# Shaping a minibinder for a Pedobacter protein

The target is a PylC N-terminal domain-containing protein from Pedobacter sp., and the sequence used here may represent a single domain of it.

Target sequence: MKILITGGTSATALKLLKTFSAHQVILADYGEVPSFSSAAYNLVSLGDRNDDTLAHTILNNCLDLAVDAVLPLQNYEIEALAKAEVLFNEFNIEVLLPRQEILEAYFTQGENVKADEYVIFIQGEIIFSTLENEFVALQGRGENLSGAYYFAHEKLYLITI

The starting minibinder, 79 residues long: SVLAQAKGLYQLLVRIVELKVEEGADAVRSLVESLRGHYEESSSKLDEAIKNTPSDSEFGKEARRYSKKLSEAWEKLVS

The two are predicted to dock like this:
């Protein structure tokens, strides 16, 4: 499974690399980024940021790079990609976010939550977790969650930067 | 350009230094190893560009500044 992670030059994206060690990872960010590749990951540019075309820009890059999934980390990308999930799925690209109809339970625009504990779901299944918590696992399966989440104050918060 | 690539690499190294501070040296070891070749190449290309540029030019001043920034960030990662 090849996964594109946006905000790819951030400390958060670099931290998440090890949680996808069984996958091929592409770190991506807007504008000029250093180009390189290694056995563990590639770093690429998404091109220019345009807030009116975010989903289109990301989809085109996902198609060009032949990725299977995208993990958007930029706070300003989240609503656009959640709305575009059906379009991405038509091209066999998974959007690693909660579904649009449940997004507000995990994400608030402009809110910046950080925590020590975090968990990553794909289609309701935990692929990495810093904690063992039966209720977190049940919530992931029950809501068929995808994406990366901080756990704090007995709640899950979508990881964004 | 050589300078633009050096600036981008510096920003990436700064983020890895931040990660090292937060998570410890073991958390970044493989990242640092994966970047050694790129650091050495970028540093070498930047030094060569500096040699071929007047020392008082704007490019020369900026290139020297980033050559120092790159080496300082790298030393933090490997120390």

The site on the target combines a helix bearing Ala11, Leu14, Lys15 and Leu17 with strand residues Tyr41 and Leu43. Loops supply Thr9, Ser10, Lys114 and the stretch from Glu32 to Ser37, which includes Pro34 and Phe36.

All structures and binding effects described here are computed predictions, not experimental measurements. Each design is made from the running best and compared with it. At first this is the starting binder, which cannot be placed reliably on the target.

## 1. Glutamate 22 to arginine

Should glutamate 22 in the binder's first helix be changed to arginine, recognition of the target is predicted to deteriorate. The replacement reverses a charge, but neither version has a dependable pose from which to read contacts. Glu22 stays.

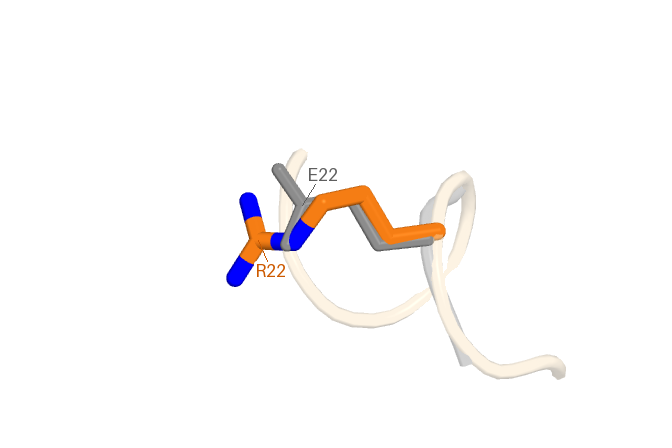
Glutamate 22 (gray) to arginine (orange), with the old binder laid onto the new pose and no target residue (otherwise blue) near enough to draw. Here and below, any dashes link polar atoms that lie close in one sampled model; the text goes by what most predictions agree on, which may be fewer bonds.

## 2. Leucine 31 to phenylalanine

With leucine 31 to phenylalanine in place in the binder's second helix, predicted binding stays about level. The larger, aromatic side chain leaves the binder's placement unresolved, and Leu31 is retained.

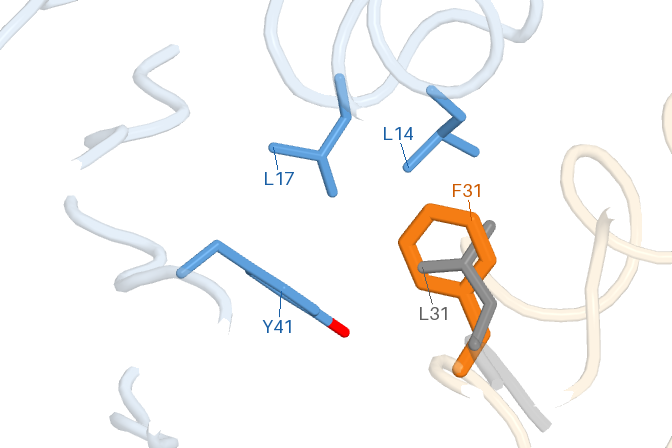
Leucine 31 to phenylalanine, with target Leu14, Leu17 and Tyr41.

## 3. Leucine 9 to glutamine

Introducing leucine 9 to glutamine into the first helix lowers the binder's predicted affinity. Giving up hydrophobic surface for a polar amide may be the cost, though there is no trustworthy pose to confirm it. The replacement is dropped.

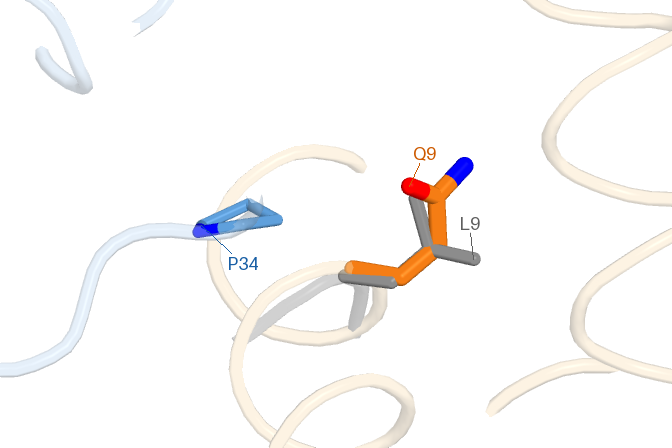
Leucine 9 to glutamine, with target Pro34.

## 4. Aspartate 47 to glutamate

The aspartate 47 to glutamate variant's modelled grip is about as tight as before. This second-helix replacement keeps the negative charge and adds a methylene group. Placement remains uncertain, and Asp47 stays.

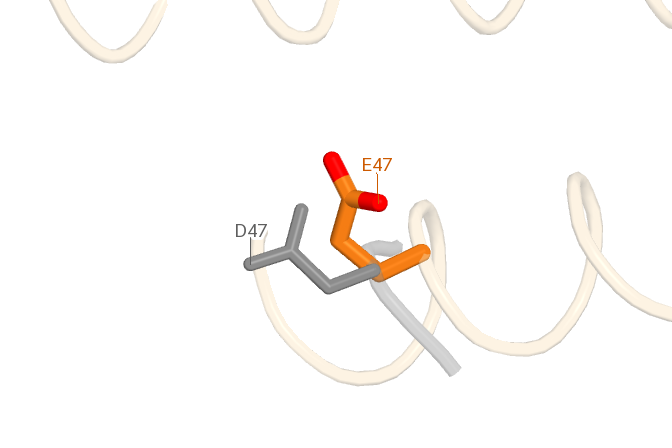
Aspartate 47 to glutamate, with no target residue near enough to draw.

## 5. Leucine 35 to tyrosine

For the leucine 35 to tyrosine variant, computed affinity is lower than for the running best. A bulky ring with a hydroxyl may fit poorly at this second-helix position, but the poses are too uncertain to tell. Leu35 is kept.

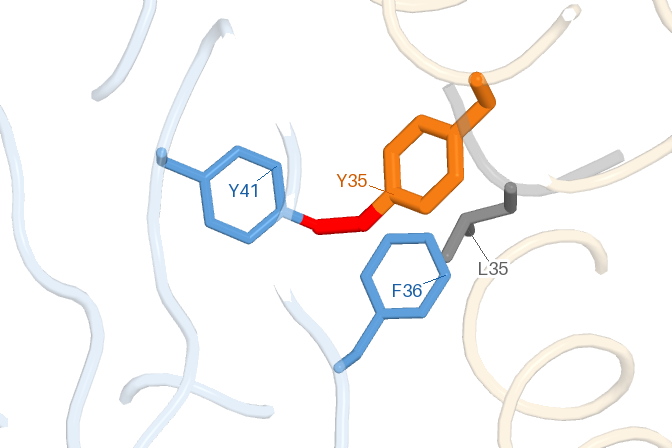
Leucine 35 to tyrosine, with target Phe36 and Tyr41.

## 6. Leucine 12 to alanine

With leucine 12 to alanine, predicted binding comes out weaker than for the running best. Alanine removes most of a hydrophobic side chain from the first helix, which could cost packing, although neither version docks convincingly. Leu12 remains.

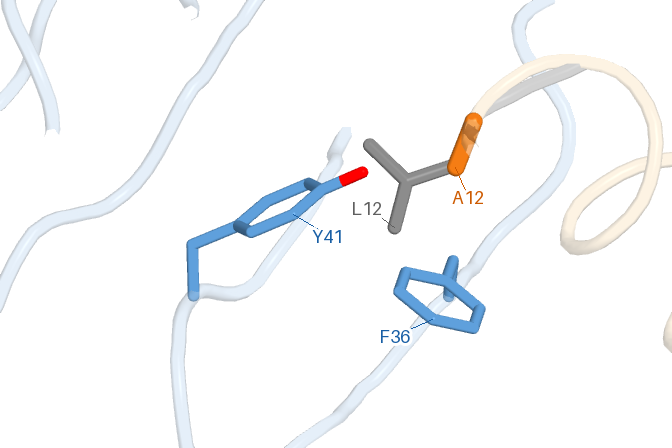
Leucine 12 to alanine, with the old binder laid onto the new pose and target Phe36 and Tyr41 drawn.

## 7. Glutamine 5 to glutamate and histidine 38 to serine

Should glutamine 5 to glutamate and histidine 38 to serine be made together, recognition is expected to deteriorate. The first helix gains a negative charge while the second loses an imidazole ring. Their effects cannot be separated, and no reliable contacts explain the result. Both are discarded.

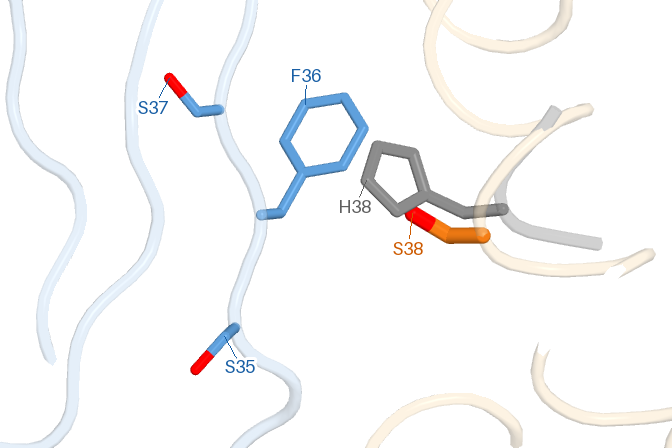
Histidine 38 to serine, with target Ser35, Phe36 and Ser37.

## 8. Leucine 9 to tryptophan and isoleucine 16 to valine

With leucine 9 to tryptophan and isoleucine 16 to valine in place in the first helix, predicted binding rises sharply. The binder now adopts a well-defined pose, in which Trp9 rests against target Pro34 and Phe36, while Val16 only grazes target Leu14.

A broad indole ring suits proline and aromatic surfaces, so it plausibly anchors the helix. The smaller valine might also help the helix settle, and neither replacement can be credited alone. Both enter the running best.

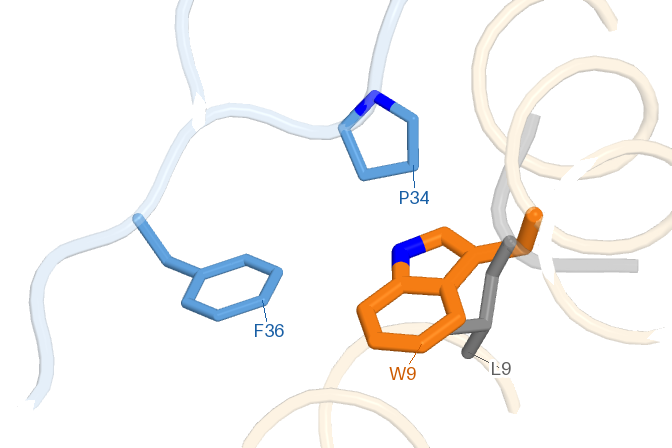
Leucine 9 to tryptophan, with target Pro34 and Phe36.

## 9. Arginine 15 to asparagine

Introducing arginine 15 to asparagine into the first helix raises predicted affinity. Arg15 lies against target Thr9, Ser10 and Ala11. Asn15 gives up Ala11, keeps the other contacts and adds a hydrogen bond to the backbone of Thr9. A short amide probably matches this nearby loop better than a long, flexible, charged side chain. Asn15 is carried forward.

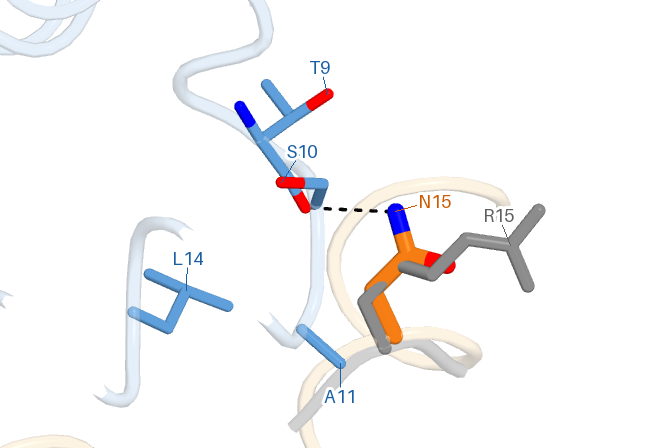
Arginine 15 to asparagine, with target Thr9, Ser10, Ala11 and Leu14.

## 10. Leucine 12 to phenylalanine

The leucine 12 to phenylalanine variant's modelled grip is looser than before. Leu12 touches target Thr9, whereas Phe12 also reaches Leu14, Pro34, Phe36 and Leu43. Meanwhile, binder Ser34 loses its packing against target Tyr41.

Wider contact need not mean a better fit, since the ring may crowd the interface and displace the second helix. As alanine also fares worse, an intermediate size seems preferred. Leu12 stays.

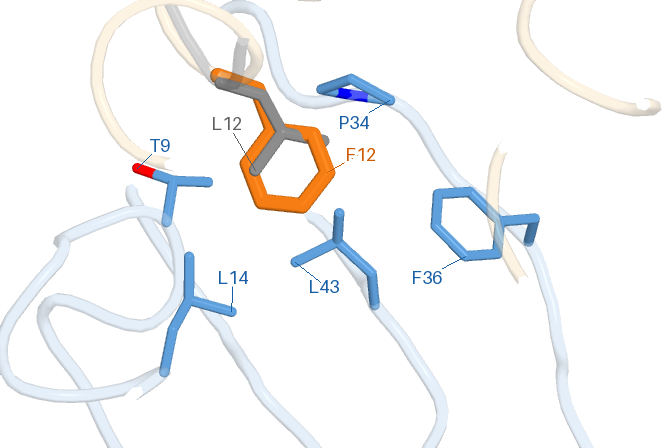
Leucine 12 to phenylalanine, with target Thr9, Leu14, Pro34, Phe36 and Leu43.

## 11. Leucine 31 to isoleucine

For the leucine 31 to isoleucine variant, computed affinity is similar to that of the running best. Both side chains meet target Leu14, and isoleucine trades target Tyr41 for Leu17. Together with the phenylalanine result, this suggests a position tolerant of different hydrophobic shapes. Leu31 is kept.

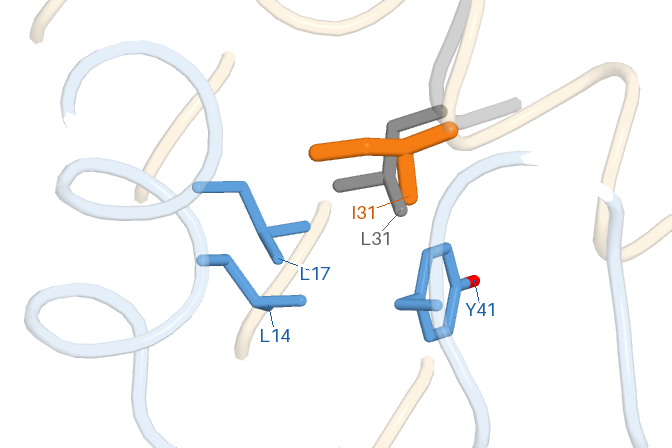
Leucine 31 to isoleucine, with target Leu14, Leu17 and Tyr41.

## 12. Glutamine 5 to arginine

With glutamine 5 to arginine, predicted binding comes out about equal to the running best. Gln5 only brushes target Val33 and Pro34, and Arg5 just reaches target Glu32 without forming a salt bridge. Apparently little is lost or gained, and Gln5 remains.

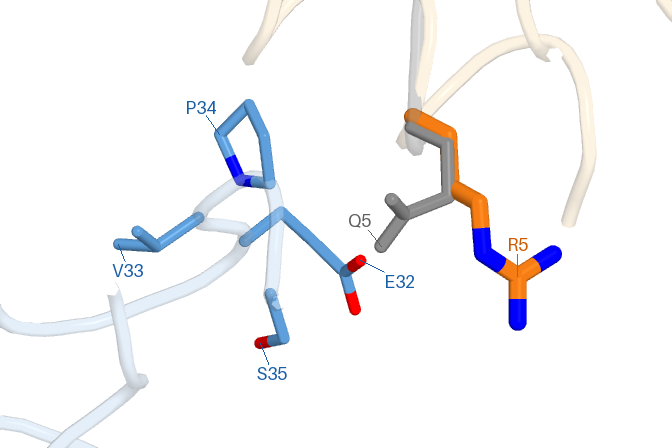
Glutamine 5 to arginine, with target Glu32, Val33, Pro34 and Ser35.

## 13. Histidine 38 to leucine

Should histidine 38 be changed to leucine, recognition is predicted to deteriorate severely. His38 sits against target Phe36 and hydrogen-bonds to the backbone of Ser37. Leu38 contacts target Pro34 and Phe36, but its side chain cannot make that bond.

Binder Trp9 and Leu35 also lose their hold on target Phe36, although binder Leu12 gains target Leu14. The polar link may therefore keep the loop aligned with its hydrophobic partners. The replacement is rejected.

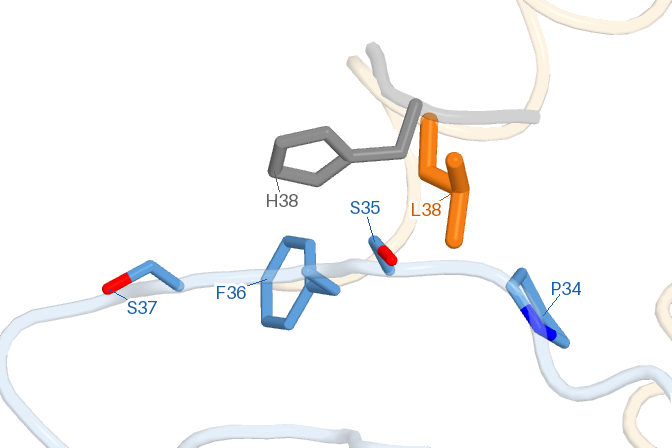
Histidine 38 to leucine, with target Pro34, Ser35, Phe36 and Ser37.

## 14. Serine 34 to leucine

With serine 34 to leucine in place in the second helix, predicted binding falls steeply. Binder Ser34 both touches and hydrogen-bonds to target Tyr41. Leu34 spreads across target Phe36, Ser38 and Tyr41 without that bond, and binder His38 loses its bond to the backbone of target Ser37. The added bulk seems to disrupt a close polar fit, so Ser34 stays.

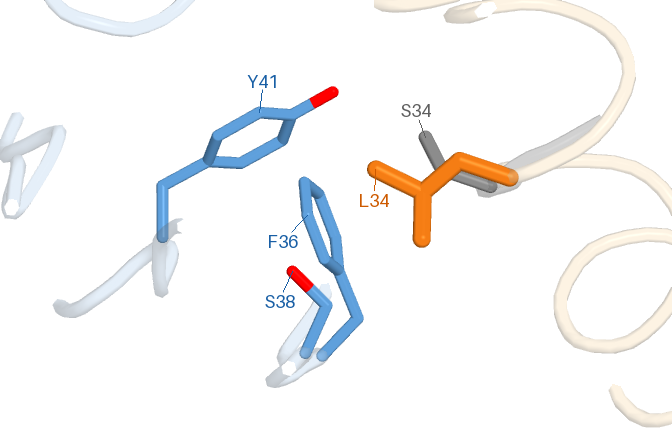
Serine 34 to leucine, with target Phe36, Ser38 and Tyr41.

## 15. Histidine 38 to glutamine

Introducing histidine 38 to glutamine raises the binder's predicted affinity. Like histidine, and unlike leucine, glutamine both meets target Phe36 and bonds to the backbone of Ser37.

The differences appear elsewhere. Binder Gln5 now lies against target Pro34 and hydrogen-bonds to the backbone and side chain of Ser35, while binder Leu31 loses target Tyr41. The flexible amide may let the first helix sit closer to the loop. Gln38 joins the running best.

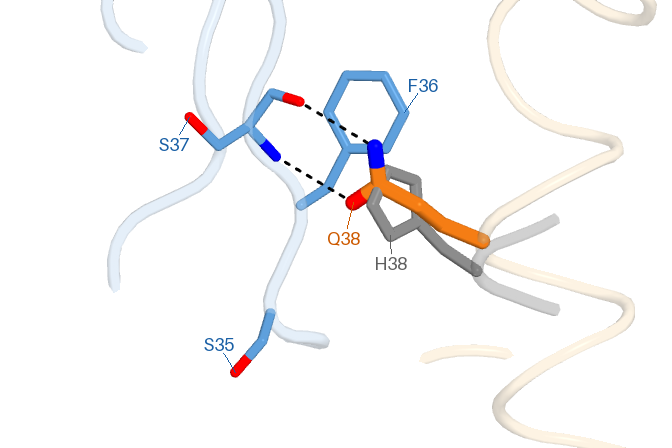
Histidine 38 to glutamine, with target Ser35, Phe36 and Ser37.

## 16. Glutamine 5 to arginine, alongside Gln38

The glutamine 5 to arginine variant's modelled grip is far looser than before. Arg5 again merely skims target Glu32, but now forfeits packing with Pro34 and Ser35 and the hydrogen bonds to Ser35. Binder Gln38 loses its bond to target Ser37 and binder Leu12 leaves target Leu14, though binder Leu31 regains target Tyr41.

A replacement that is neutral in design 12 thus becomes costly, probably because Gln5 now has interactions to lose. Gln5 is retained.

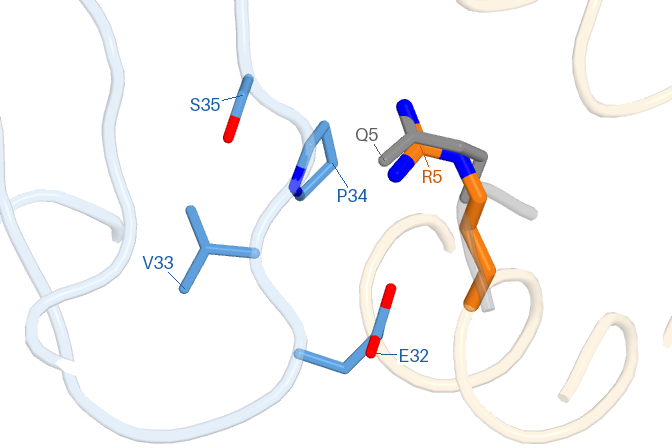
Glutamine 5 to arginine, with target Glu32, Val33, Pro34 and Ser35.

## What this target wants from a binder

The best overall is design 15, predicted to bind far better than the start. It carries leucine 9 to tryptophan, arginine 15 to asparagine, isoleucine 16 to valine and histidine 38 to glutamine.

Final sequence: SVLAQAKGWYQLLVNVVELKVEEGADAVRSLVESLRGQYEESSSKLDEAIKNTPSDSEFGKEARRYSKKLSEAWEKLVS

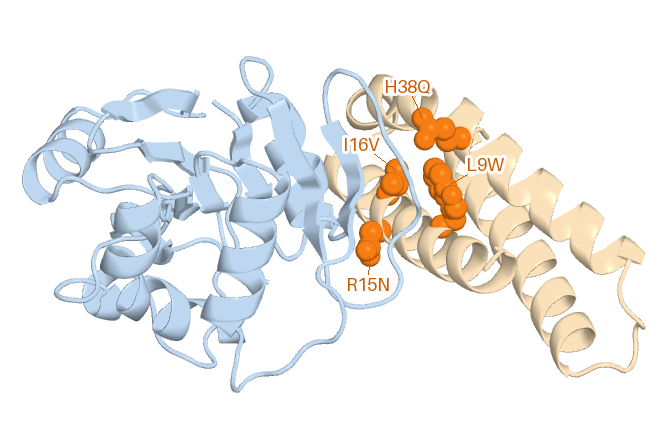
The final complex, with the target pale blue, the binder pale orange and side chains that differ from the start as orange spheres.

The predictions favor a hydrophobic center over target Leu14, Pro34 and Phe36. The binder supplies a large aromatic at position 9, tested only together with Val16, medium-sized leucines at 12, 19 and 35, and a hydrophobic residue of more forgiving shape at 31.

Around this center, they favor uncharged hydrogen-bonding side chains: binder Gln5 for target Ser35, Asn15 for the Thr9 backbone, a small Ser34 for Tyr41, and Gln38 for the Ser37 backbone. Binder Glu22 and Glu23 form salt bridges with target Lys114 and Lys15, respectively, which may explain why arginine fares poorly at 22.

The predictions disfavor that charge reversal, along with glutamine at binder position 9, a much smaller or larger residue at 12, and tyrosine at 35. The heaviest predicted losses accompany broken hydrogen bonds, with leucine at 34 or 38, or arginine at 5 once Gln5 engages the target loop.